# Designing an antibody Fv against a bacterial nucleotidyltransferase domain

A leucine at the end of a short helix stands out on the target, a bacterial nucleotidyltransferase domain-containing protein: both chains of the starting antibody Fv reach it. Every structure and binding verdict here comes from computation, and none from experiment.

Target sequence: MDNIPDSVREVINNYLKSLEAHHIRIRKMVLFGSYVAGKADEWSDIDVALVSDDFEGDWFKDRNRIRRLTLATDNRLSPVPYRPESLLAPDPFFKNILETGIAI

Starting design: VH: QVQLQQSGAEVKKPGSSVKVSCKASGGNFNSFGISWVRQAPGQGLEWMGGIIPSSGTINYAQKFQGRVTITADESTSTAYMELSSLRSEDTAVYYCAQLDLRTLALEYWGKGTLVTVSS VL: SYVLTQPPSASGTPGQRVAISCSGSNSKIEKLYAHWYQQLPGAAPKLLIYSNDRRASGVPDRFSGSNSGTSASLAISRLQSEDEADYYCAAVDDLRATIVFGGGTKVTVL

Here is the predicted structure of the unmutated complex.
């Protein structure tokens, strides 16, 4: 029943710890993309949506703020930051992530 | 401090509609959402729906889909909830509450509007 | 749809600790992110605890919140007669983009 490799789970857990240690509290994290679709290989990105009220809502700035933590954890990580109100007003991309992804 | 002023109590006949207003003061109306929550006598809280004016997003609980209409007028900082095809079971206190977009908690509540549906 | 389950009642004597659970349904909400509301008799609900464990402004520190996975808890330590009220948990159903309340817990001070 576990469709996420243990190594990917460890990367995700380390990433969450690193984000929280740097005062980015993650309300919700959702794995999506190839690991969820069962099409992942060793080169696949680890796509994660991150929901936090510590993000300001500018995608470029929010990704840049966490870029060093992302790269220091695993260079396959591909974060997509969201603010909490996106849970009540999801864009179509996020809506699909919420419907098909694996919440961590 | 956001304050929410609701319209007064209403007595309605079955089959009619009611429209309750909720005027917000003490904040930027575009910086929060408004939710509507009802409570029938002796019962719990029931979320009906809400609006996030800055995004234009309106959501309804499935139970009320098709009978409830939520709108907002930014120029008057007022939200509205209209419930149609009223039945005696719709007798309740209807609250509006300020949705905090950071936490998604309902921070400040109106005092409620009693709607009584009787023949 | 997503359901939050609370015990219908809880009781204690003055000075005791009362805890109220809030459990999410078996579905995909792996970490409950709960808010708690107090409703005194005849009054509108009031935000008490938000984001599992943060006290709203003016709420005494004898109110605390916690979570463990799909379950959240509200604790009232040093119970006082004014704590006699109904308590509701709430969370977002992120699949439906809706807010859900628990059924409420009536706390009685004996």
């Amino acid at each position: 029943m576990d469709n996420i490799p243990d190594s990917v789970r460890e990367v995700i857990n380390n990433y969450l710890k690193s984000l929280e240690a740097h005062h980015i509290r993650i309300r919700k994290m959702v794995l999506f993309g190839s690991y969820v679709a069962g099409k992942a290989d060793e080169w696949s990105d680890i796509d994660v949506a991150l929901v936090s009220d510590d993000f300001e809502g500018d995608w470029f700035k929010d990704r840049n703020r966490i870029r060093r933590l992302t790269l220091a954890t695993d260079n396959r990580l591909s974060p997509v930051p969201y603010r909490p109100e996106s849970l009540l007003a999801p864009d179509p991309f996020f809506k699909n992530i919420l419907e098909t992804g694996i919440a961590i | 401090q956001v304050q929410l002023q609701q319209s007064g109590a209403e007595v309605k006949k079955p089959g009619s509609s009611v429209k309750v207003s909720c005027k917000a003061s003490g904040g930027n109306f575009n910086s929060f959402g408004i939710s509507w929550v009802r409570q029938a006598p002796g019962q719990g809280l029931e979320w009906m729906g809400g609006i996030i004016p800055s995004s234009g997003t309106i959501n309804y609980a499935q139970k009320f889909q098709g009978r409830v209409t939520i709108t907002a007028d930014e120029s008057t900082s007022t939200a509205y909830m209209e419930l149609s095809s009223l039945r005696s079971e719709d007798t309740a206190v209807y609250y509006c509450a300020q949705l905090d977009l950071r936490t998604l908690a309902l921070e400040y509540w109106g005092k409620g509007t009693l709607v009584t549906v009787s023949s | 749809s997503y359901v939050l389950t609370q015990p219908p009642s809880a009781s204690g004597t003055p000075g005791q600790r009362v805890a109220i659970s809030c459990s999410g349904s078996n579905s995909k909400i792996e970490k409950l992110y709960a808010h708690w509301y107090q409703q005194l008799p005849g009054a509108a609900p009031k935000l008490l605890i938000y984001s599992n464990d943060r006290r709203a402004s003016g709420v005494p520190d004898r109110f605390s919140g916690s979570n463990s996975g799909t379950s959240a808890s509200l604790a009232i330590s040093r119970l006082q007669s004014e704590d006699e009220a109904d308590y509701y948990c709430a969370a977002v159903d992120d699949l439906r983009a809706t807010i859900v309340f628990g059924g409420g817990t009536k706390v009685t001070v004996l």

Numbering runs sequentially along each chain and follows no antibody scheme. Binder residues are marked VH or VL, and unmarked residues belong to the target.

That leucine is L88. At the start, VH L99, VH L104, VL V92, VL A97 and VL I99 surround it, and VH N59 hydrogen-bonds to its backbone. The site also includes the charged residues R27, K28, D53 and E85. Each trial mutates the incumbent, the best design so far, and is compared with it.

## 1. VH S55P and VH R102I

VH S55 in CDR-H2 grazes A89, and VH R102 in CDR-H3 rests against D53. From what the model says, the pair likely diminishes binding greatly, and the starting design stays.

The variant has no reliable placement on the target. Proline may distort CDR-H2, or isoleucine may be too greasy beside an aspartate.

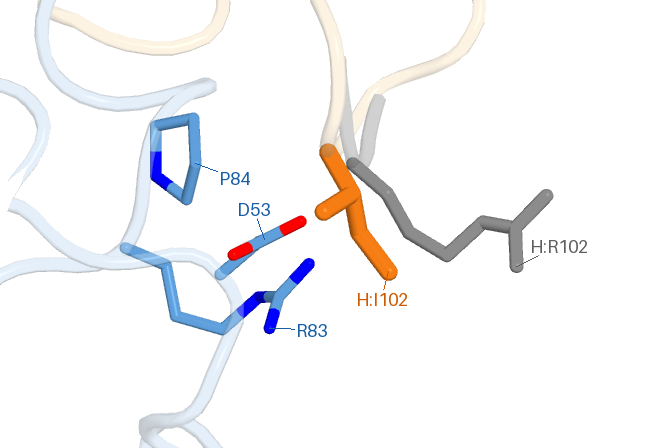
VH R102I is overlaid on the earlier pose near D53, R83 and P84, with the old side chain gray, the new one orange and target residues blue. Each close-up shows one of several predicted models, with close polar atoms joined by dashes; the text goes by what most predictions agree on, which may be fewer bonds.

## 2. VH N30S and VH T103E

VH N30 in CDR-H1 has no lasting target contact, while VH T103 in CDR-H3 makes a backbone hydrogen bond to R27. With these mutations, the binder is predicted to grip the target better, and both carry forward.

VH S30 stays off the interface, VH E103 only brushes R27, and VL D94 shifts its packing from K28 to L87. Glutamate may benefit from the nearby arginine's charge, but the contacts offer no clear explanation.

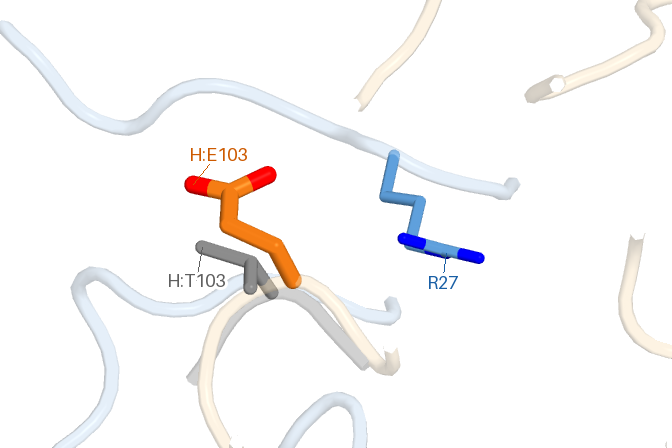
VH T103E is shown beside target R27.

## 3. VH S55K and VL I29N

VH S55 still only skims A89, and VL I29 in CDR-L1 makes no consistent contact. In the model, the variant looks like a better binder than the incumbent and replaces it.

VH K55 now lies against both E85 and A89, while VL N29 remains disengaged. A long, positive side chain reaching an acidic helix residue is a plausible source of the gain, though the two mutations are not tested separately.

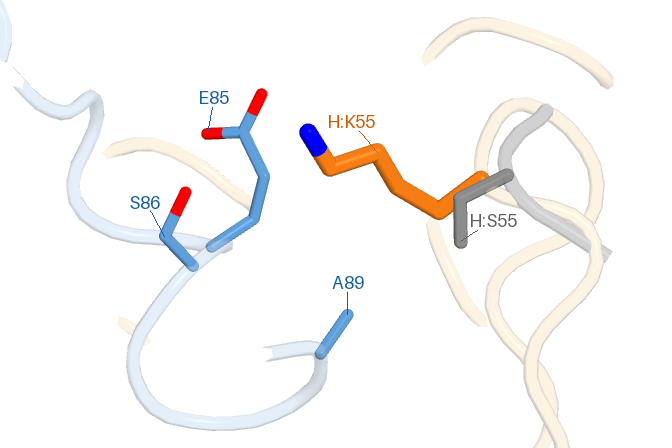
VH S55K is shown with target E85, S86 and A89.

## 4. VL Y33G and VL T98D

VL Y33 in CDR-L1 leans on R27, and VL T98 in CDR-L3 just reaches L88. The model flags this pair as probably looser than the incumbent, so neither is kept.

VL G33 loses the contact, and VL D98 remains marginal. VH I52 gains packing with E85 and VL D94 moves from L87 to K28, but a backbone hydrogen bond that the incumbent makes between VH E103 and R27 disappears. Removing the ring may leave R27 less well supported.

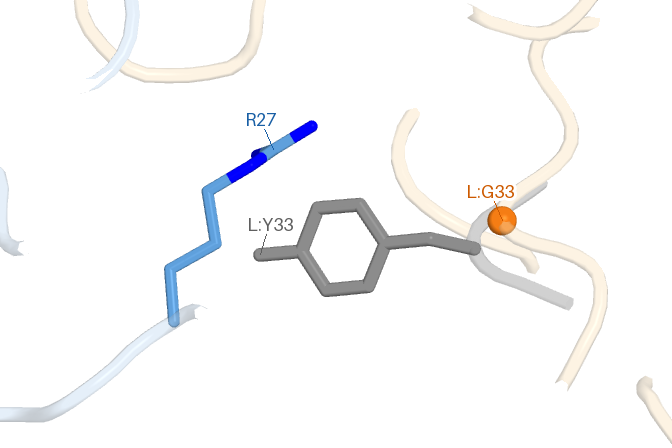
VL Y33G is shown beside target R27.

## 5. VH K55D and VL R54K

VH K55 contacts E85 and A89, while VL R54 in CDR-L2 sits near the similarly charged R25. By the model's account, these mutations likely weaken binding sharply, and the incumbent holds.

No dependable complex emerges. The VL mutation preserves charge, so the likelier cause is repulsion between the new aspartate and E85.

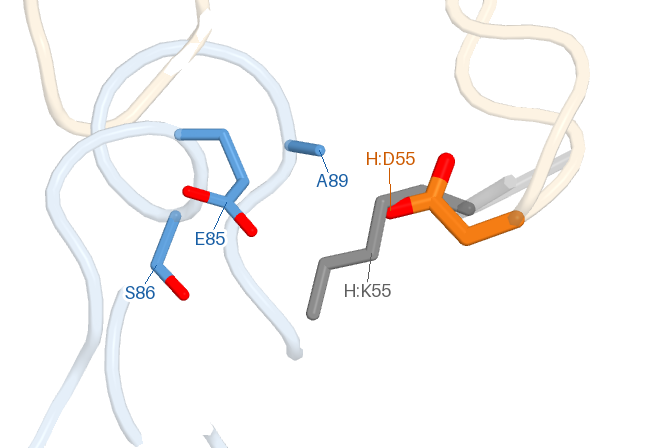
VH K55D is overlaid on the earlier pose with target E85, S86 and A89.

## 6. VL E30W and VL V92Y

VL E30 in CDR-L1 forms a salt bridge with K28 and touches A103, and VL V92 in CDR-L3 sits against L88. With both made aromatic, the binder is expected to grip far worse, and the pair is dropped.

The model cannot settle on a pose. Tryptophan cannot supply the salt bridge, and tyrosine may overfill the space around L88.

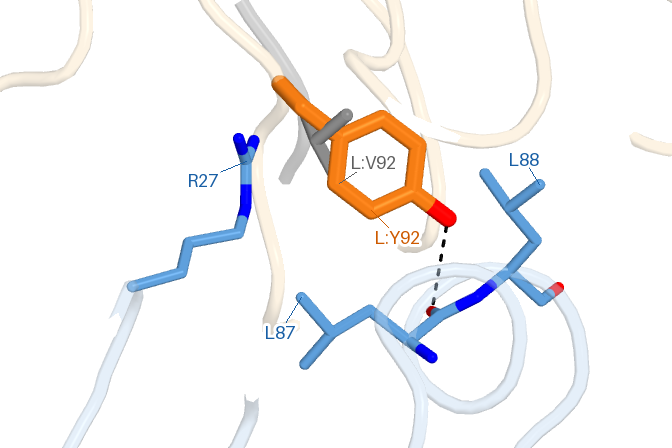
VL V92Y is shown with target R27, L87 and L88.

## 7. VH K55R and VH L101S

VH K55 lies along E85 and A89, and VH L101 in CDR-H3 also meets E85. The variant looks like a worse binder than the incumbent in the prediction and is set aside.

VH R55 gains a salt bridge to E85 and a hydrogen bond to S86 but leaves A89. VH S101 still touches E85, and VL D94 loses L87. The new polar bonds may fail to repay the nonpolar packing given up.

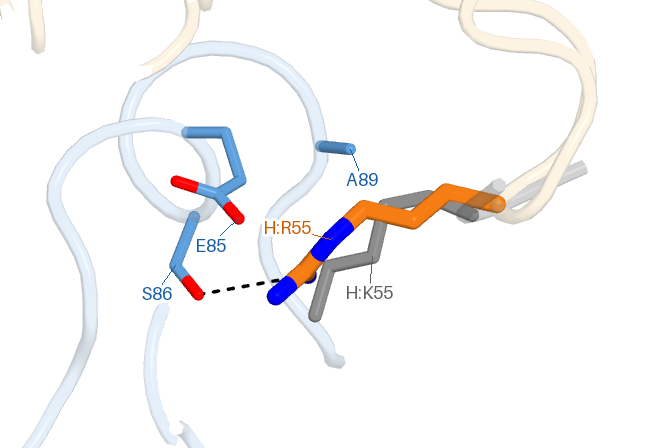
VH K55R is shown with target E85, S86 and A89.

## 8. VH L99A, VL Y33N and VL D94G

VH L99 in CDR-H3 contacts L88, and VL Y33 contacts R27. VL D94 in CDR-L3 forms a salt bridge with K28 and touches L87 and L98. The model flags the trio as probably much looser than the incumbent, which stays.

There is no trustworthy pose to inspect. All three side chains shrink, which plausibly removes support from several parts of the site at once.

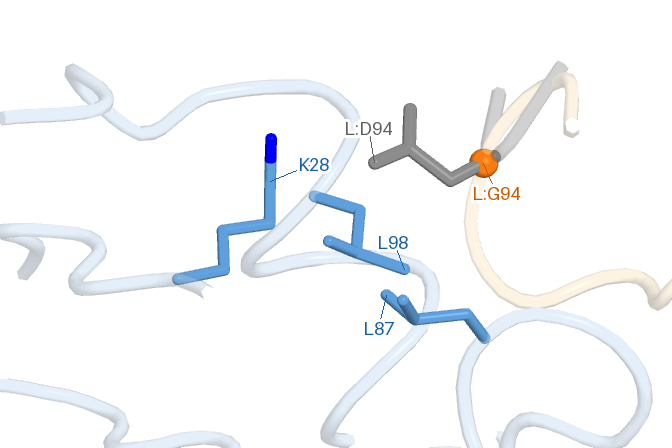
VL D94G is overlaid on the earlier pose with target K28, L87 and L98.

## 9. VL K28L and VL L95K

VL K28 in CDR-L1 hydrogen-bonds to the backbones of E99 and G101 and rests on E99. VL L95 in CDR-L3 lightly touches L98 and E99. From what the model says, the pair likely diminishes binding, and it is discarded.

VL L28 has no stable contact, while VL K95 stays peripheral. VL Y33 gains a hydrogen bond to the R27 backbone, but VH L104 loses its packing on R27. Lysine's amine probably suits the backbone carbonyls at this helix end, to which a leucine side chain cannot hydrogen-bond.

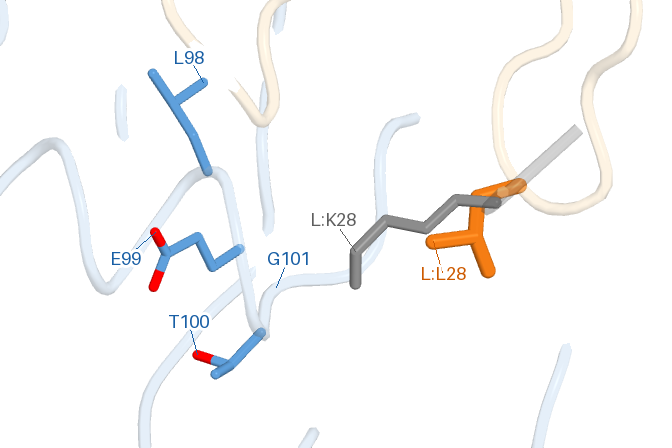
VL K28L is shown with target L98, E99, T100 and G101.

## 10. VH R102E and VH L104E

VH R102 abuts D53, and VH L104 in CDR-H3 nestles among R27, P84, E85, L87 and L88. With two glutamates here, the predicted grip is far worse, so the incumbent remains.

The binding geometry is unresolved. Burying a charge in the leucine's largely nonpolar niche is probably costly, and D53 and E85 may repel the added acids.

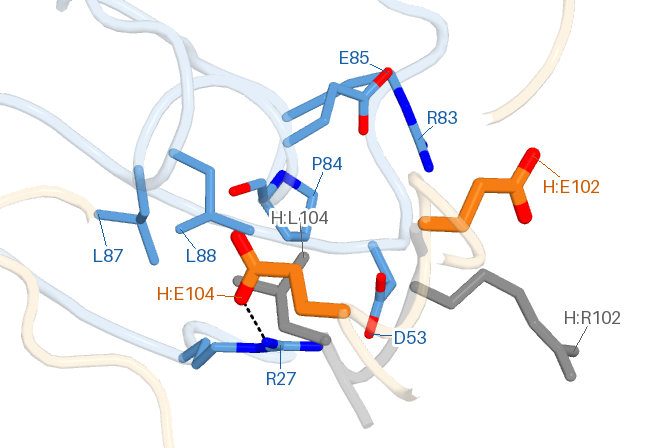
VH L104E and VH R102E are shown with target R27, D53, R83, P84, E85, L87 and L88.

## 11. VH T57F and VH L101H

VH T57 in CDR-H2 touches A89, and VH L101 touches E85. As modelled, the variant looks like a much worse binder than the incumbent and goes no further.

No convincing pose is found. Either ring could crowd a spot that suits a smaller or more adaptable side chain.

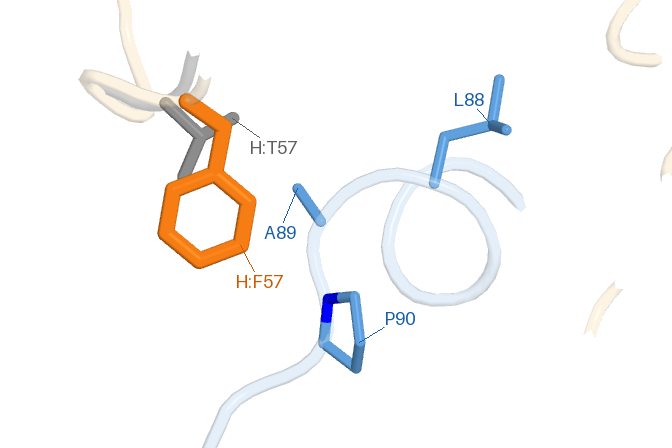
VH T57F is shown with target L88, A89 and P90.

## 12. VH E103P and VL Y33K

Both old residues engage R27, VH E103 through a backbone hydrogen bond and VL Y33 through packing. The prediction flags this pair as probably far looser than the incumbent, and neither carries forward.

The model gives no firm placement. Proline restricts the backbone and lacks an amide hydrogen, which could disrupt the bond, while lysine may repel R27.

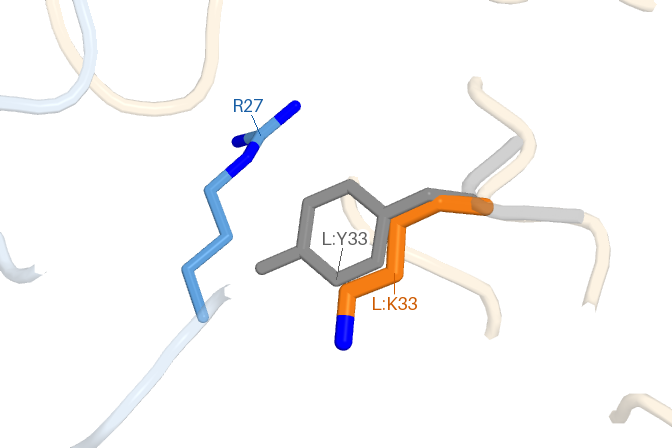
VL Y33K is overlaid on the earlier pose beside target R27.

## 13. VH L99I and VH L101V

VH L99 presses against L88, and VH L101 against E85. According to the model, these mutations likely reduce binding, so both leucines stay.

VH I99 now only grazes L88, while VH V101 keeps its contact. VL Y33 trades packing on R27 for a hydrogen bond to its backbone, and VL D94 loses L87. Shape seems to matter as well as hydrophobicity, since both replacements branch closer to the backbone than leucine does.

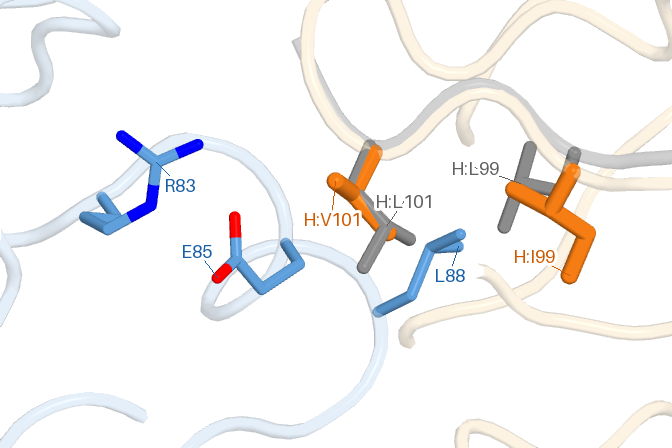
VH L101V and VH L99I are shown with target R83, E85 and L88.

## 14. VH L101W, VL Y33W and VL A97E

VH L101 meets E85, VL Y33 meets R27, and VL A97 in CDR-L3 fits against L88 and P90. With all three changed, the binder is computed to grip much worse, and the incumbent stands.

No pose is reliable enough to read. The tryptophans may be too bulky, and glutamate brings charge to a nonpolar patch.

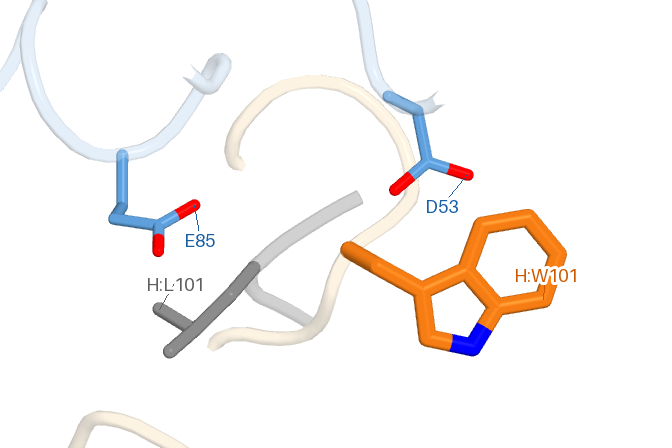
VH L101W is overlaid on the earlier pose with target D53 and E85.

## 15. VH R102N, VH A105G and VL N52D

VH R102 rests on D53, while VH A105 in CDR-H3 and VL N52 in CDR-L2 have no persistent target contact. In the prediction, the variant looks like a better binder than the incumbent, and all three mutations are kept.

VH N102 retains D53 and adds a hydrogen bond to R83, and the other two positions remain out of contact. A neutral amide may fit between an acid and a base better than arginine does, although indirect effects of the other mutations could also contribute.

Elsewhere, VL R54 no longer lies close to R25, but VH E103 approaches the like-charged D53. The VH N59 hydrogen bond to L88 and the VL Y33 packing on R27 are both lost.

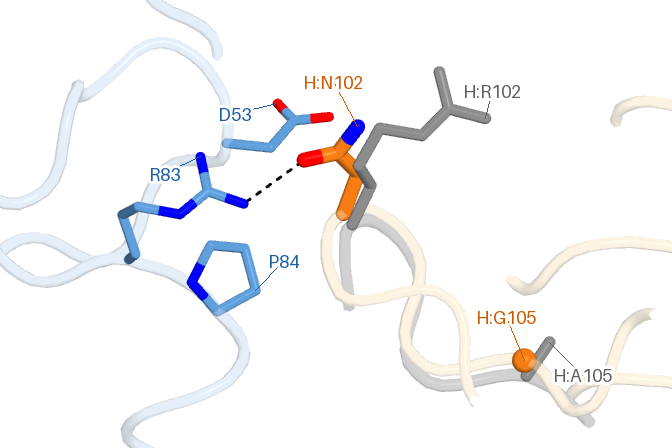
VH R102N and VH A105G are shown with target D53, R83 and P84.

## The resulting design

The best design is the trial 15 variant, which has a confidently modelled interface and is predicted to bind far better than the start. It carries N30S, S55K, R102N, T103E and A105G in VH, and I29N and N52D in VL.

Final design: VH: QVQLQQSGAEVKKPGSSVKVSCKASGGNFSSFGISWVRQAPGQGLEWMGGIIPSKGTINYAQKFQGRVTITADESTSTAYMELSSLRSEDTAVYYCAQLDLNELGLEYWGKGTLVTVSS VL: SYVLTQPPSASGTPGQRVAISCSGSNSKNEKLYAHWYQQLPGAAPKLLIYSDDRRASGVPDRFSGSNSGTSASLAISRLQSEDEADYYCAAVDDLRATIVFGGGTKVTVL

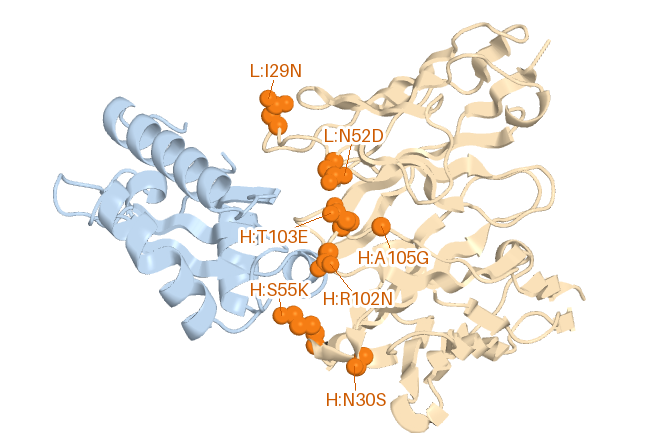
The whole final complex shows the target in pale blue and the binder in pale orange, with side chains that differ from the start as orange spheres.

## What this target wants

Mutations always come in groups here, so preferences at single positions are inferences. The predictions favor a snug aliphatic core: VH L99, VL V92, VL A97 and VL I99 around L88, VH L104 against R27, P84 and L87, and VH L101 beside E85.

Around that core, they favor matched polar groups. VH K55 reaches E85 and S86, VH N102 bonds to R83, and the VH E103 backbone holds R27. Acidic VL E30 and VL D94 pair with target K28, while VL K28 bonds to the backbones of E99 and G101. Compact VH T57 suits A89. Every variant replacing VL Y33 fares worse, although its packing on R27 is absent from the final model.

The predictions argue against bulky rings or charges in the core, shortened or rebranched CDR-H3 leucines, an acid facing E85, and removing the partners of target K28. An added salt bridge or hydrogen bond does not ensure better predicted binding when packing is lost with it.